The target is a KTSC domain-containing protein from an uncultured Acetatifactor species.

Target sequence: MQESESTQEKEDGTIRHISFYSGIIQTMGYDPQYALLEIRLVGDGKVRQYSDVPEETWYHLRESYHPDTYYRRHICGCYKEYVVLEGSA

Starting antibody Fv, numbered sequentially along the heavy chain (HC) and light chain (LC): VH: EVKLDETGGGLVQPGRPMKLSCVASGFSFTYAYFNWVRQSPEKGLEWVAQIENQGDDSETYYSDSVKGRFTISRDDSKSSVYLQMNNLRVEDMGIYYCTGDLYNEEYWGQGTSVTVSS VL: DVVMTQTPLSLPVSLGDQASISCRSSQSLEDSPGVIDLRWYLQKPGQSPKVLIYKVSNRQSGVPDRFSGSGSGTDFTLKISRVEAEDLGVYFCSQELDHKYTFGGGTKLEIK

A model of the two together, with the target as the first chain:
């Protein structure tokens, strides 16, 4: 499992993602102003946005020894999810 | 279409080993977590073991009733999950189901029957 | 170990009735962040269990909206708003804490 940080907070209303190579998470980002968590899954091509996510949850996910388990247990089905497709490249 | 196909059950004498196999198709095996769950008239549904996806180091967990005797494993190149059962007891008898969980979707196989008879 | 107790053991209904099935745990199912991994299953005769509800109230894909789950702490309920013939069978709840799972003993939904 690899982890690296390559970016920071949002610009122009978009959430900046960090690279976060867990088994299922490719990149993720958090906007503390709006309590929005975004996750791009490996091989999915989609960005999933979760609303009303406490900032503490963002830090716990980043620091988790088992981030795929954390995502399954504490993110999926726990917050309202919106699918955001990345634009064409 | 998701499918989980268990094989390897049958009749076994107490104290002997048996290995169950589960072949999965129709979803991204590498990202899924798997469990074995057994069902008997005496005990109902009883969880046996779990193996996490490769990204969580394929960590394993066992019920207390089987710890030390059973080993769950996976071979992602074959889309397969295994349950090695050693030193089988009459109490281990039942239908064994393979289950998989991917992105909030849980799937169950048809089950394979294990009979432990002295 | 967390014990899951289901009531009633048998629930006779007429088609079109509302049905309500209870599941009670021997301790709170809330993990440290407050998340509850409580699931509901239906097992029809001769079939394996199939998931209906996960995390108390979320329907799995393909599950009709006449099924709803609710509850908190130790008390959980599955409701079926209008029972159909395909809903007959045995319903189970399950919980997970710290990678350990336990199941309820089942509730048989059957025609009067």
């Amino acid at each position: 499992m690899q982890e690296s940080e390559s970016t920071q907070e949002k610009e122009d209303g978009t959430i900046r993602h960090i690279s976060f190579y867990s088994g299922i998470i490719q990149t993720m980002g958090y906007d503390p102003q709006y309590a929005l968590l975004e996750i791009r899954l490996v091989g999915d091509g989609k960005v999933r946005q979760y609303s009303d996510v406490p900032e503490e949850t963002w830090y716990h996910l980043r620091e988790s020894y088992h981030p795929d388990t954390y995502y399954r247990r504490h993110i999926c089905g726990c917050y309202k999810e919106y699918v955001v497709l990345e634009g064409s490249a | 279409e998701v499918k989980l196909d268990e094989t390897g059950g049958g009749l076994v004498q107490p104290g002997r080993p048996m290995k169950l196999s589960c072949v999965a198709s129709g979803f991204s095996f590498t990202y899924a977590y798997f469990n074995w769950v057994r069902q008997s008239p005496e005990k109902g549904l009883e969880w046996v073991a779990q193996i996490e996806n490769q990204g969580d180091d394929s960590e394993t967990y066992y019920s207390d009733s089987v710890k030390g005797r059973f080993t769950i494993s996976r071979d992602d190149s074959k889309s397969s999950v295994y349950l090695q059962m050693n030193n089988l007891r009459v109490e281990d008898m039942g239908i064994y189901y393979c289950t998989g969980d991917l992105y909030n979707e849980e799937y169950w196989g048809q089950g394979t029957s294990v009979t432990v008879s002295s | 170990d967390v014990v899951m107790t289901q009531t009633p053991l048998s629930l006779p209904v007429s088609l079109g009735d509302q049905a309500s099935i209870s599941c009670r745990s021997s301790q709170s199912l809330e993990d440290s962040p407050g998340v509850i991994d409580l699931r509901w299953y239906l097992q029809k005769p001769g079939q394996s269990p199939k998931v209906l509800i996960y995390k108390v109230s979320n329907r799995q894909s393909g599950v009709p909206d006449r099924f709803s789950g609710s509850g908190s702490g130790t008390d959980f309920t599955l409701k079926i708003s209008r029972v159909e013939a395909e809903d007959l069978g045995v319903y189970f709840c399950s919980q997970e804490l710290d990678h350990k799972y336990t199941f309820g003993g089942g509730t048989k939904l059957e025609i009067k």

Every binding verdict here came from assessing predicted structures, so neither structures nor outcomes were measured.

The first variant swapped HC Tyr31 to Phe in CDR-H1, where the tyrosine lay against target Gly23, Ile24 and Val42. The variant and the incumbent, at this point the starting design, were predicted to bind about equally, so the swap was not kept. Phe still touched target Ile24 and Val42, suggesting that the hydroxyl contributed little.

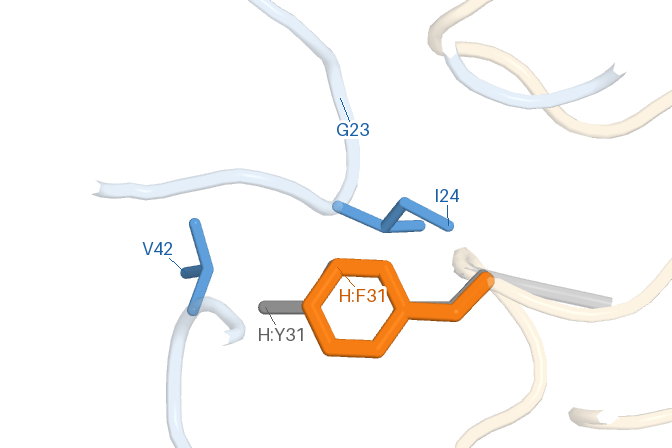
HC Tyr31 to Phe, with the old side chain in gray, the new one in orange, and target Gly23, Ile24 and Val42 in blue. Throughout, dashed lines are the polar contacts of just the one model drawn; the text follows the consensus of the predictions, so the two can differ.

HC Asn104 to Phe changed a CDR-H3 residue that rested on target Cys76. Predicted affinity stayed near baseline, and Asn remained. Phe met the same cysteine, and HC Asp101 gained a salt bridge to target Arg72, without evident net benefit.

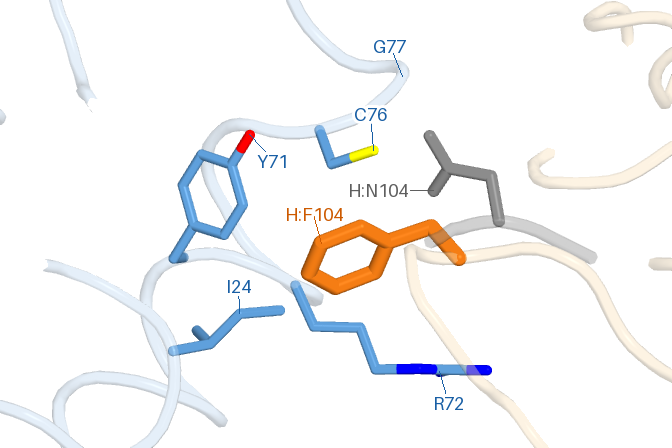
HC Asn104 to Phe, near target Ile24, Arg72 and Cys76.

HC Tyr31 to His altered the ring beside target Gly23, Ile24 and Val42. Modelled binding held steady, and the incumbent stood. Like Phe, His retained target Ile24 and Val42, so these rings appeared interchangeable.

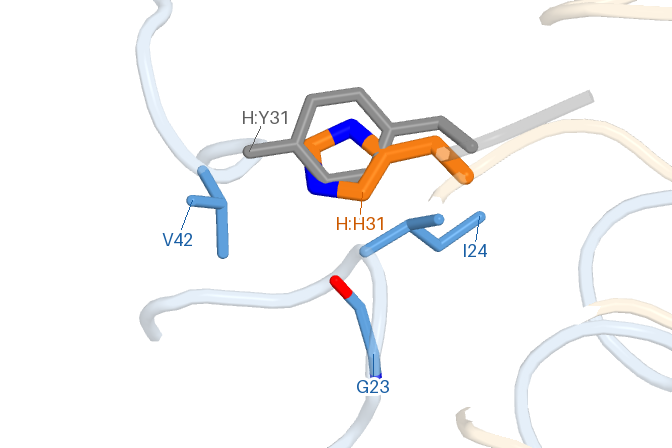
HC Tyr31 to His, beside target Gly23, Ile24 and Val42.

The next variant combined HC Tyr31 to Asp, at that same patch, with LC Lys55 to Asp in CDR-L2. The lysine had hydrogen-bonded to the backbone of target Arg72, Arg73 and Cys76 and lain against Arg73, Gly77 and Cys78. This form was predicted to grip less tightly and was dropped. It could not be placed reliably on the target, leaving its contacts unknown. Asp cannot replace lysine as a donor to backbone carbonyls, a plausible cost, though neither swap was tested alone.

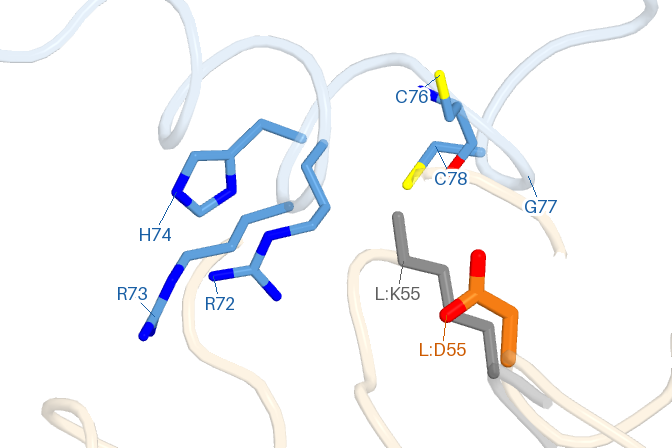
LC Lys55 to Asp, overlaid on the earlier design's pose, with target Arg72, Arg73, Cys76 and Cys78.

LC Asp31 to Val replaced a CDR-L1 residue that hydrogen-bonded to target His74. The computed result was a likely tie, and Asp stayed. Val only grazed that histidine, and LC Pro33 lost its contact with it, so both original interactions seemed dispensable.

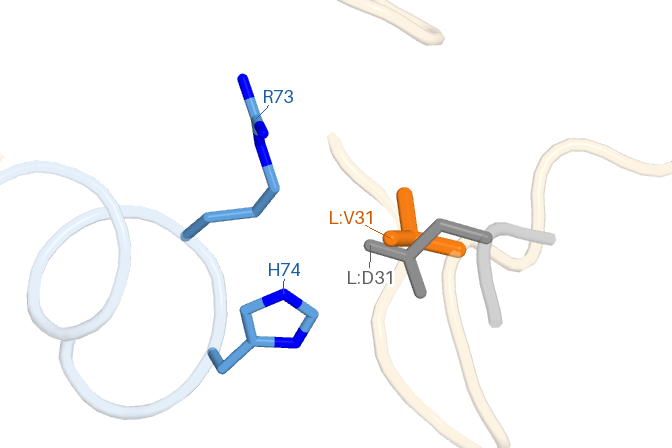
LC Asp31 to Val, near target Arg73 and His74.

In the same loop, LC Pro33 to Glu changed a residue that leaned on target His74. The variant was predicted to bind tighter and became the incumbent. Glu kept that contact, lay against target Tyr70, and hydrogen-bonded to target His60 and Tyr70. Its reach and carboxylate probably engaged polar partners unavailable to proline.

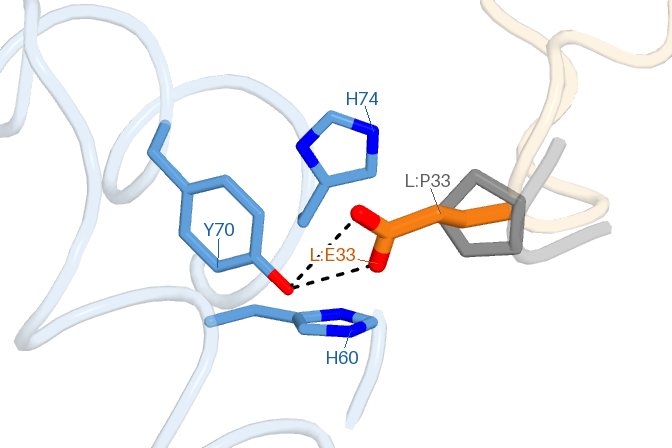
LC Pro33 to Glu, with target His60, Tyr70 and His74.

HC Tyr31 to Phe, beside target Gly23, Ile24 and Val42, was then paired with LC Glu33 to Asp, at the link to target His60 and Tyr70. The pair lowered predicted affinity and was set aside. Phe's backbone hydrogen-bonded to target Arg72, while Asp bonded to target His74 and no longer reached His60 or Tyr70. Since Phe alone had been neutral earlier, the shorter acid was the likelier cause.

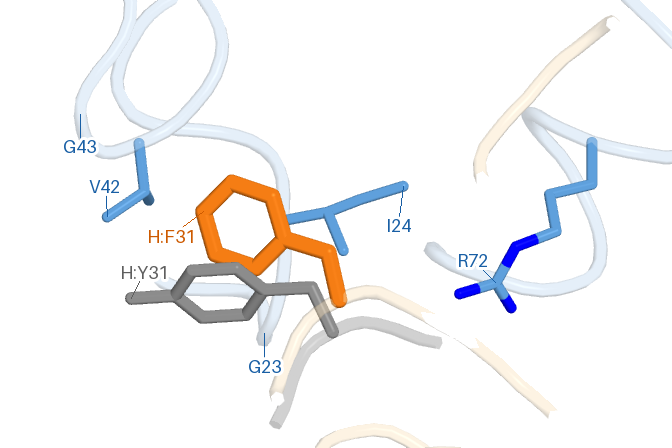
HC Tyr31 to Phe, with target Gly23, Ile24, Val42 and Arg72.

Another variant combined HC Tyr103 to Ile, HC Asn104 to Tyr and LC Lys55 to Gly. The old residues had touched, respectively, target Ile24 and Leu41, target Cys76, and the target backbone at Arg72, Arg73 and Cys76. These swaps gave far looser modelled binding, and the incumbent remained. No dependable binding geometry emerged to explain why. Removing LC Lys55 had again coincided with an uncertain complex, but the CDR-H3 swaps could also have contributed.

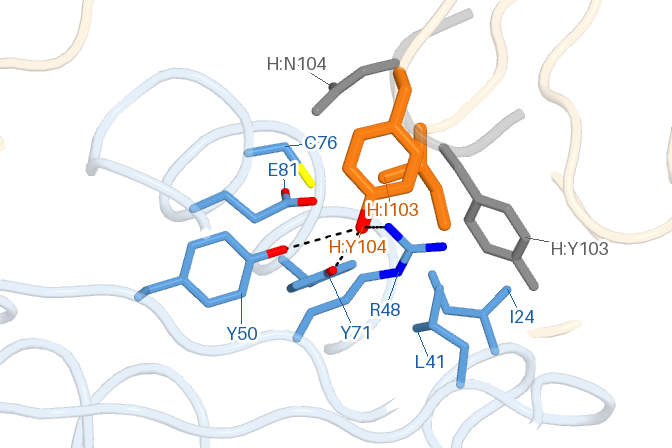
HC Tyr103 to Ile and HC Asn104 to Tyr, near target Ile24, Leu41, Tyr71 and Cys76.

HC Tyr31 to Gln came with HC Asp56 to Glu in CDR-H2. The tyrosine had covered target Gly23, Ile24 and Val42, while the aspartate touched target His66 and Asp68 and hydrogen-bonded to Thr69. This form was predicted to grip far more tightly and took over as incumbent. Gln stayed against target Ile24 and bonded to the backbone of Val42. Glu bonded to target His66 and the backbone of Asp68 and Thr69, although it remained near Asp68's like charge. HC Asn104 lost contact with target Cys76. The new hydrogen bonds plausibly drove the gain, but neither swap could be credited separately.

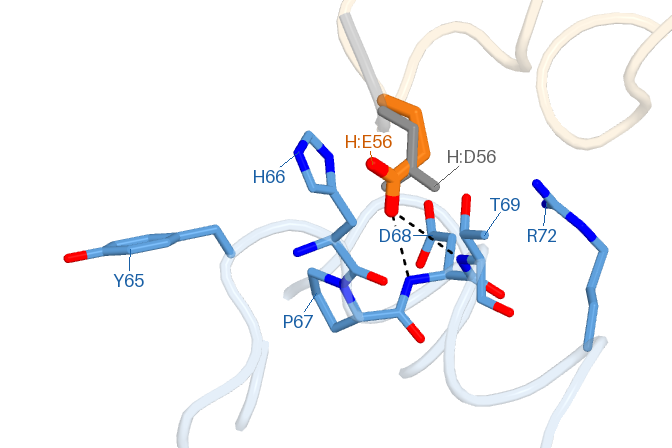
HC Asp56 to Glu, with target His66, Asp68 and Thr69.

Next came HC Gln31 to Phe, LC Asp31 to Gln and LC Glu33 to Asp. Their old hydrogen-bond partners on the target were, respectively, the Val42 backbone, His74, and His60 with Tyr70. The variant was expected to lose heavily on binding and was discarded. Phe covered target Gly23, Ile24 and Val42 without the backbone bond, LC Gln31 merely brushed target Arg73, and LC Asp33 settled on target His74. HC Asn104 regained target Cys76, while HC Asn53 lost a bond to target Arg72. Giving up the polar contacts of HC Gln31 and LC Glu33 together probably explained much of the drop.

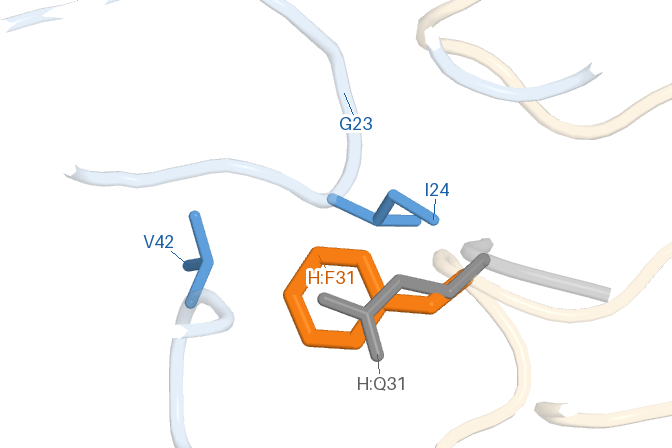
HC Gln31 to Phe, beside target Gly23, Ile24 and Val42.

LC His99 to Asn changed a CDR-L3 residue that only skimmed target Thr69 in the incumbent. The two designs were predicted to bind about the same, so His stayed. Asn hydrogen-bonded to target Arg73, a bond that may have done little more than replace one with water.

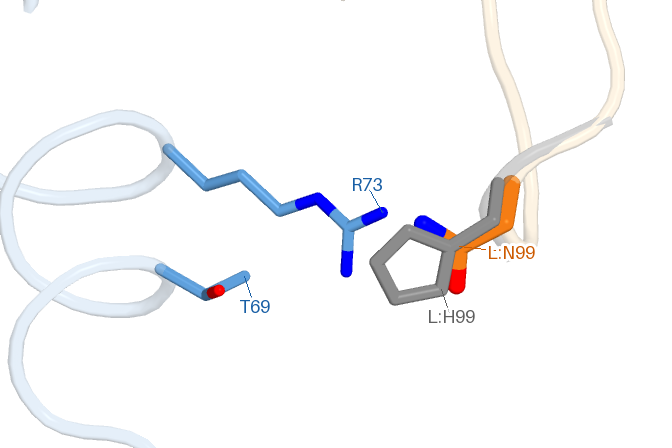
LC His99 to Asn, with target Thr69 and Arg73.

HC Tyr33 to Leu, HC Asp57 to Asn and HC Tyr103 to Leu were made together. HC Tyr33 had rested on target Arg72 and HC Tyr103 on target Ile24 and Leu41, while HC Asp57 had no consistent partner. The swaps raised predicted affinity, and all were carried forward. HC Leu33 kept its arginine contact, and HC Asn57 stayed unengaged. HC Leu103 nestled among target Ile24, Tyr71, Arg72 and Cys76. HC Gln31 and HC Asn104 gained bonds to the target backbone at Gly23 and Arg72 respectively, while HC Asn53 lost its bond to that arginine. A compact aliphatic side chain may have suited HC position 103 better, though no variant isolated it.

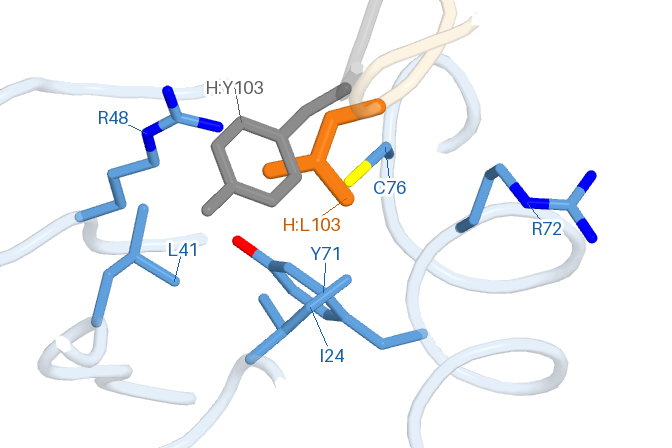
HC Tyr103 to Leu, among target Ile24, Leu41, Tyr71, Arg72 and Cys76.

LC Asn58 to Leu replaced a CDR-L2 residue hydrogen-bonded to the backbone of target Gly77. The prediction was a likely tie with the incumbent, which was retained. Leu lay against that glycine, LC Asp31 and LC Asp37 gained salt bridges to target Arg73, and LC Val35 lost contact with target Cys78. These changes may have offset one another.

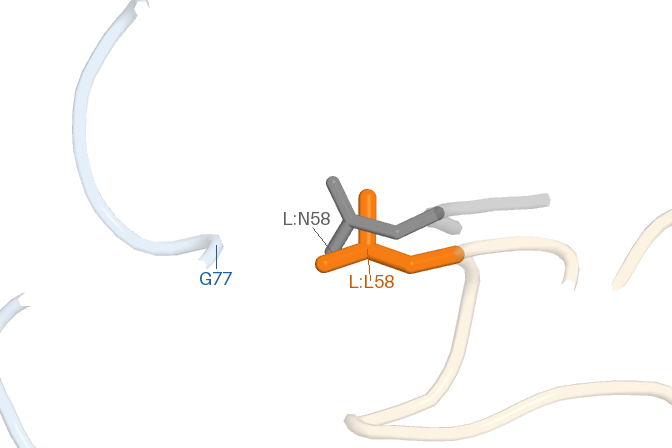
LC Asn58 to Leu, beside target Gly77.

HC Gly55 to Arg was combined with LC Glu33 to Ile and LC Glu96 to Tyr. The glycine had lightly touched target Gly23 and Asp68, LC Glu33 bonded to target His60 and Tyr70, and LC Glu96 formed a salt bridge with target Arg73. The modelled grip was far weaker, and the variant was dropped. Arg reached target Tyr21, Ser22 and Gly23, bonding to the Tyr21 backbone. Ile touched only target His74, and Tyr lay on target Arg73 without pairing its charge. Target Arg72 gained a bond to the HC Gln31 backbone but lost HC Leu103. Removing both carboxylates probably outweighed the added contacts.

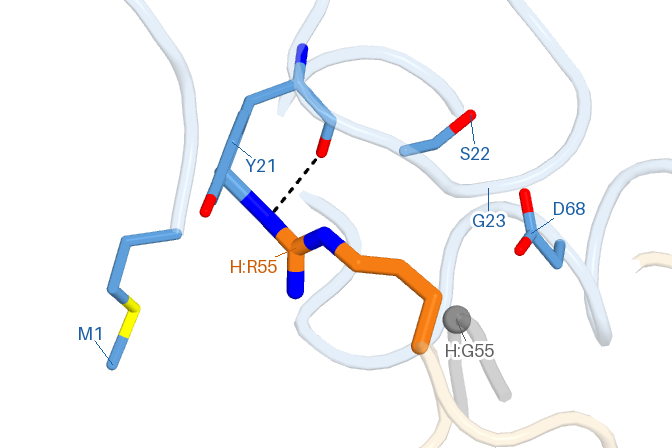
HC Gly55 to Arg, with target Tyr21, Ser22, Gly23 and Asp68.

HC Asp101 to Ser accompanied HC Leu103 to Phe. The aspartate had just grazed target Arg72, while the leucine sat among target Ile24, Tyr71, Arg72 and Cys76. The pair loosened computed binding and was not kept. Ser found no lasting partner, and Phe touched target Ile24, Leu41 and Tyr71 but neither Arg72 nor Cys76. HC Asn104 lost its bond to the target Arg72 backbone, although HC Asn53 regained one to that residue. The ring probably fitted less well than leucine, but a cost from Ser could not be excluded.

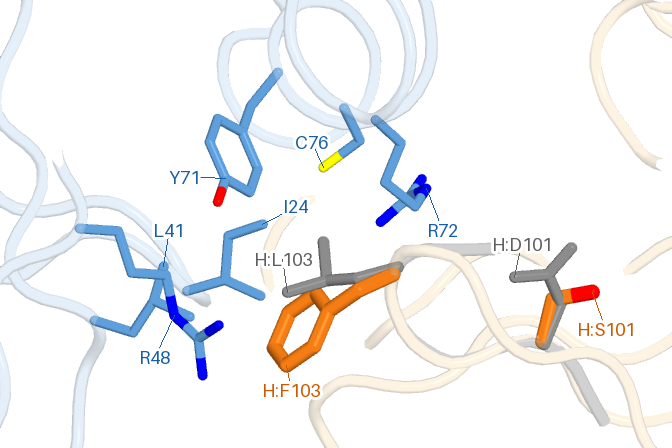
HC Leu103 to Phe and HC Asp101 to Ser, near target Ile24, Leu41, Tyr71 and Arg72.

HC Gln54 to Phe, LC Glu33 to Asp and LC Lys100 to Leu formed another variant. Of the old residues, only LC Glu33 had steadily engaged the target, at His60, Tyr70 and His74. The variant was predicted to lose on binding by a wide margin, and the incumbent stood. Asp again reached only target His74, and Leu made no stable contact. Phe settled on target His66, while HC Glu56 lost that histidine and its bond to the target Asp68 backbone. The ring may have displaced HC Glu56, compounding the cost of the shorter acid.

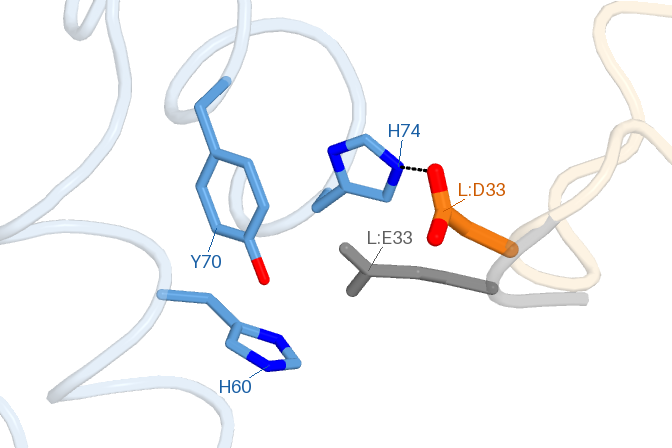
LC Glu33 to Asp, with target His60, Tyr70 and His74.

The best design overall carried HC Tyr31 to Gln, HC Tyr33 to Leu, HC Asp56 to Glu, HC Asp57 to Asn, HC Tyr103 to Leu and LC Pro33 to Glu. It was predicted to bind far better than the start, with a confidently modelled interface.

Final sequence: VH: EVKLDETGGGLVQPGRPMKLSCVASGFSFTQALFNWVRQSPEKGLEWVAQIENQGENSETYYSDSVKGRFTISRDDSKSSVYLQMNNLRVEDMGIYYCTGDLLNEEYWGQGTSVTVSS VL: DVVMTQTPLSLPVSLGDQASISCRSSQSLEDSEGVIDLRWYLQKPGQSPKVLIYKVSNRQSGVPDRFSGSGSGTDFTLKISRVEAEDLGVYFCSQELDHKYTFGGGTKLEIK

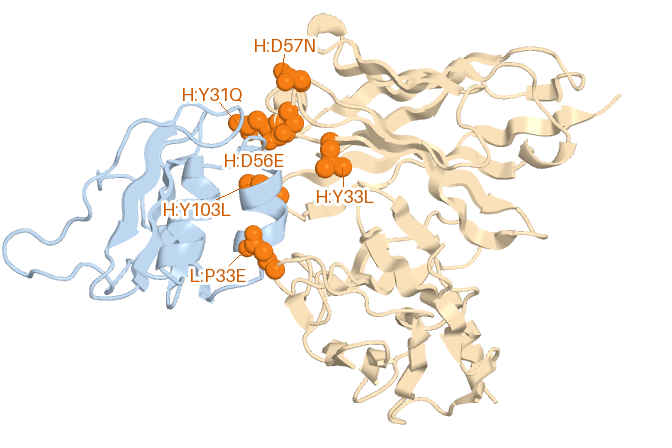
The whole final complex, with the target in pale blue, the binder in pale orange and side chains that differ from the start as orange spheres.

The predictions favored polar side chains with enough reach to hydrogen-bond around the target helix spanning Pro67 to His74. The clearest case was Glu at LC 33, which reached target His60 and Tyr70 and was the only swap to help when tested alone. Support from combined swaps pointed to Gln at HC 31 for the target backbone at Gly23 and Val42, Glu at HC 56 for target His66, and Leu at HC 103 for the patch around target Ile24, Tyr71 and Cys76. The favored design also kept LC Lys55 bonded to the target backbone and LC Glu96 paired with target Arg73. HC Leu33 and the never-varied HC Glu52 both met target Arg72.

The predictions argued against shortening LC Glu33 or making it hydrophobic, removing LC Lys55 or LC Glu96, and placing Phe at HC 54 or HC 103, although each warning came from variants with several swaps. The single swaps at LC 31, LC 58, LC 99 and HC 104 changed predicted binding little, even when they brought a new hydrogen bond or salt bridge.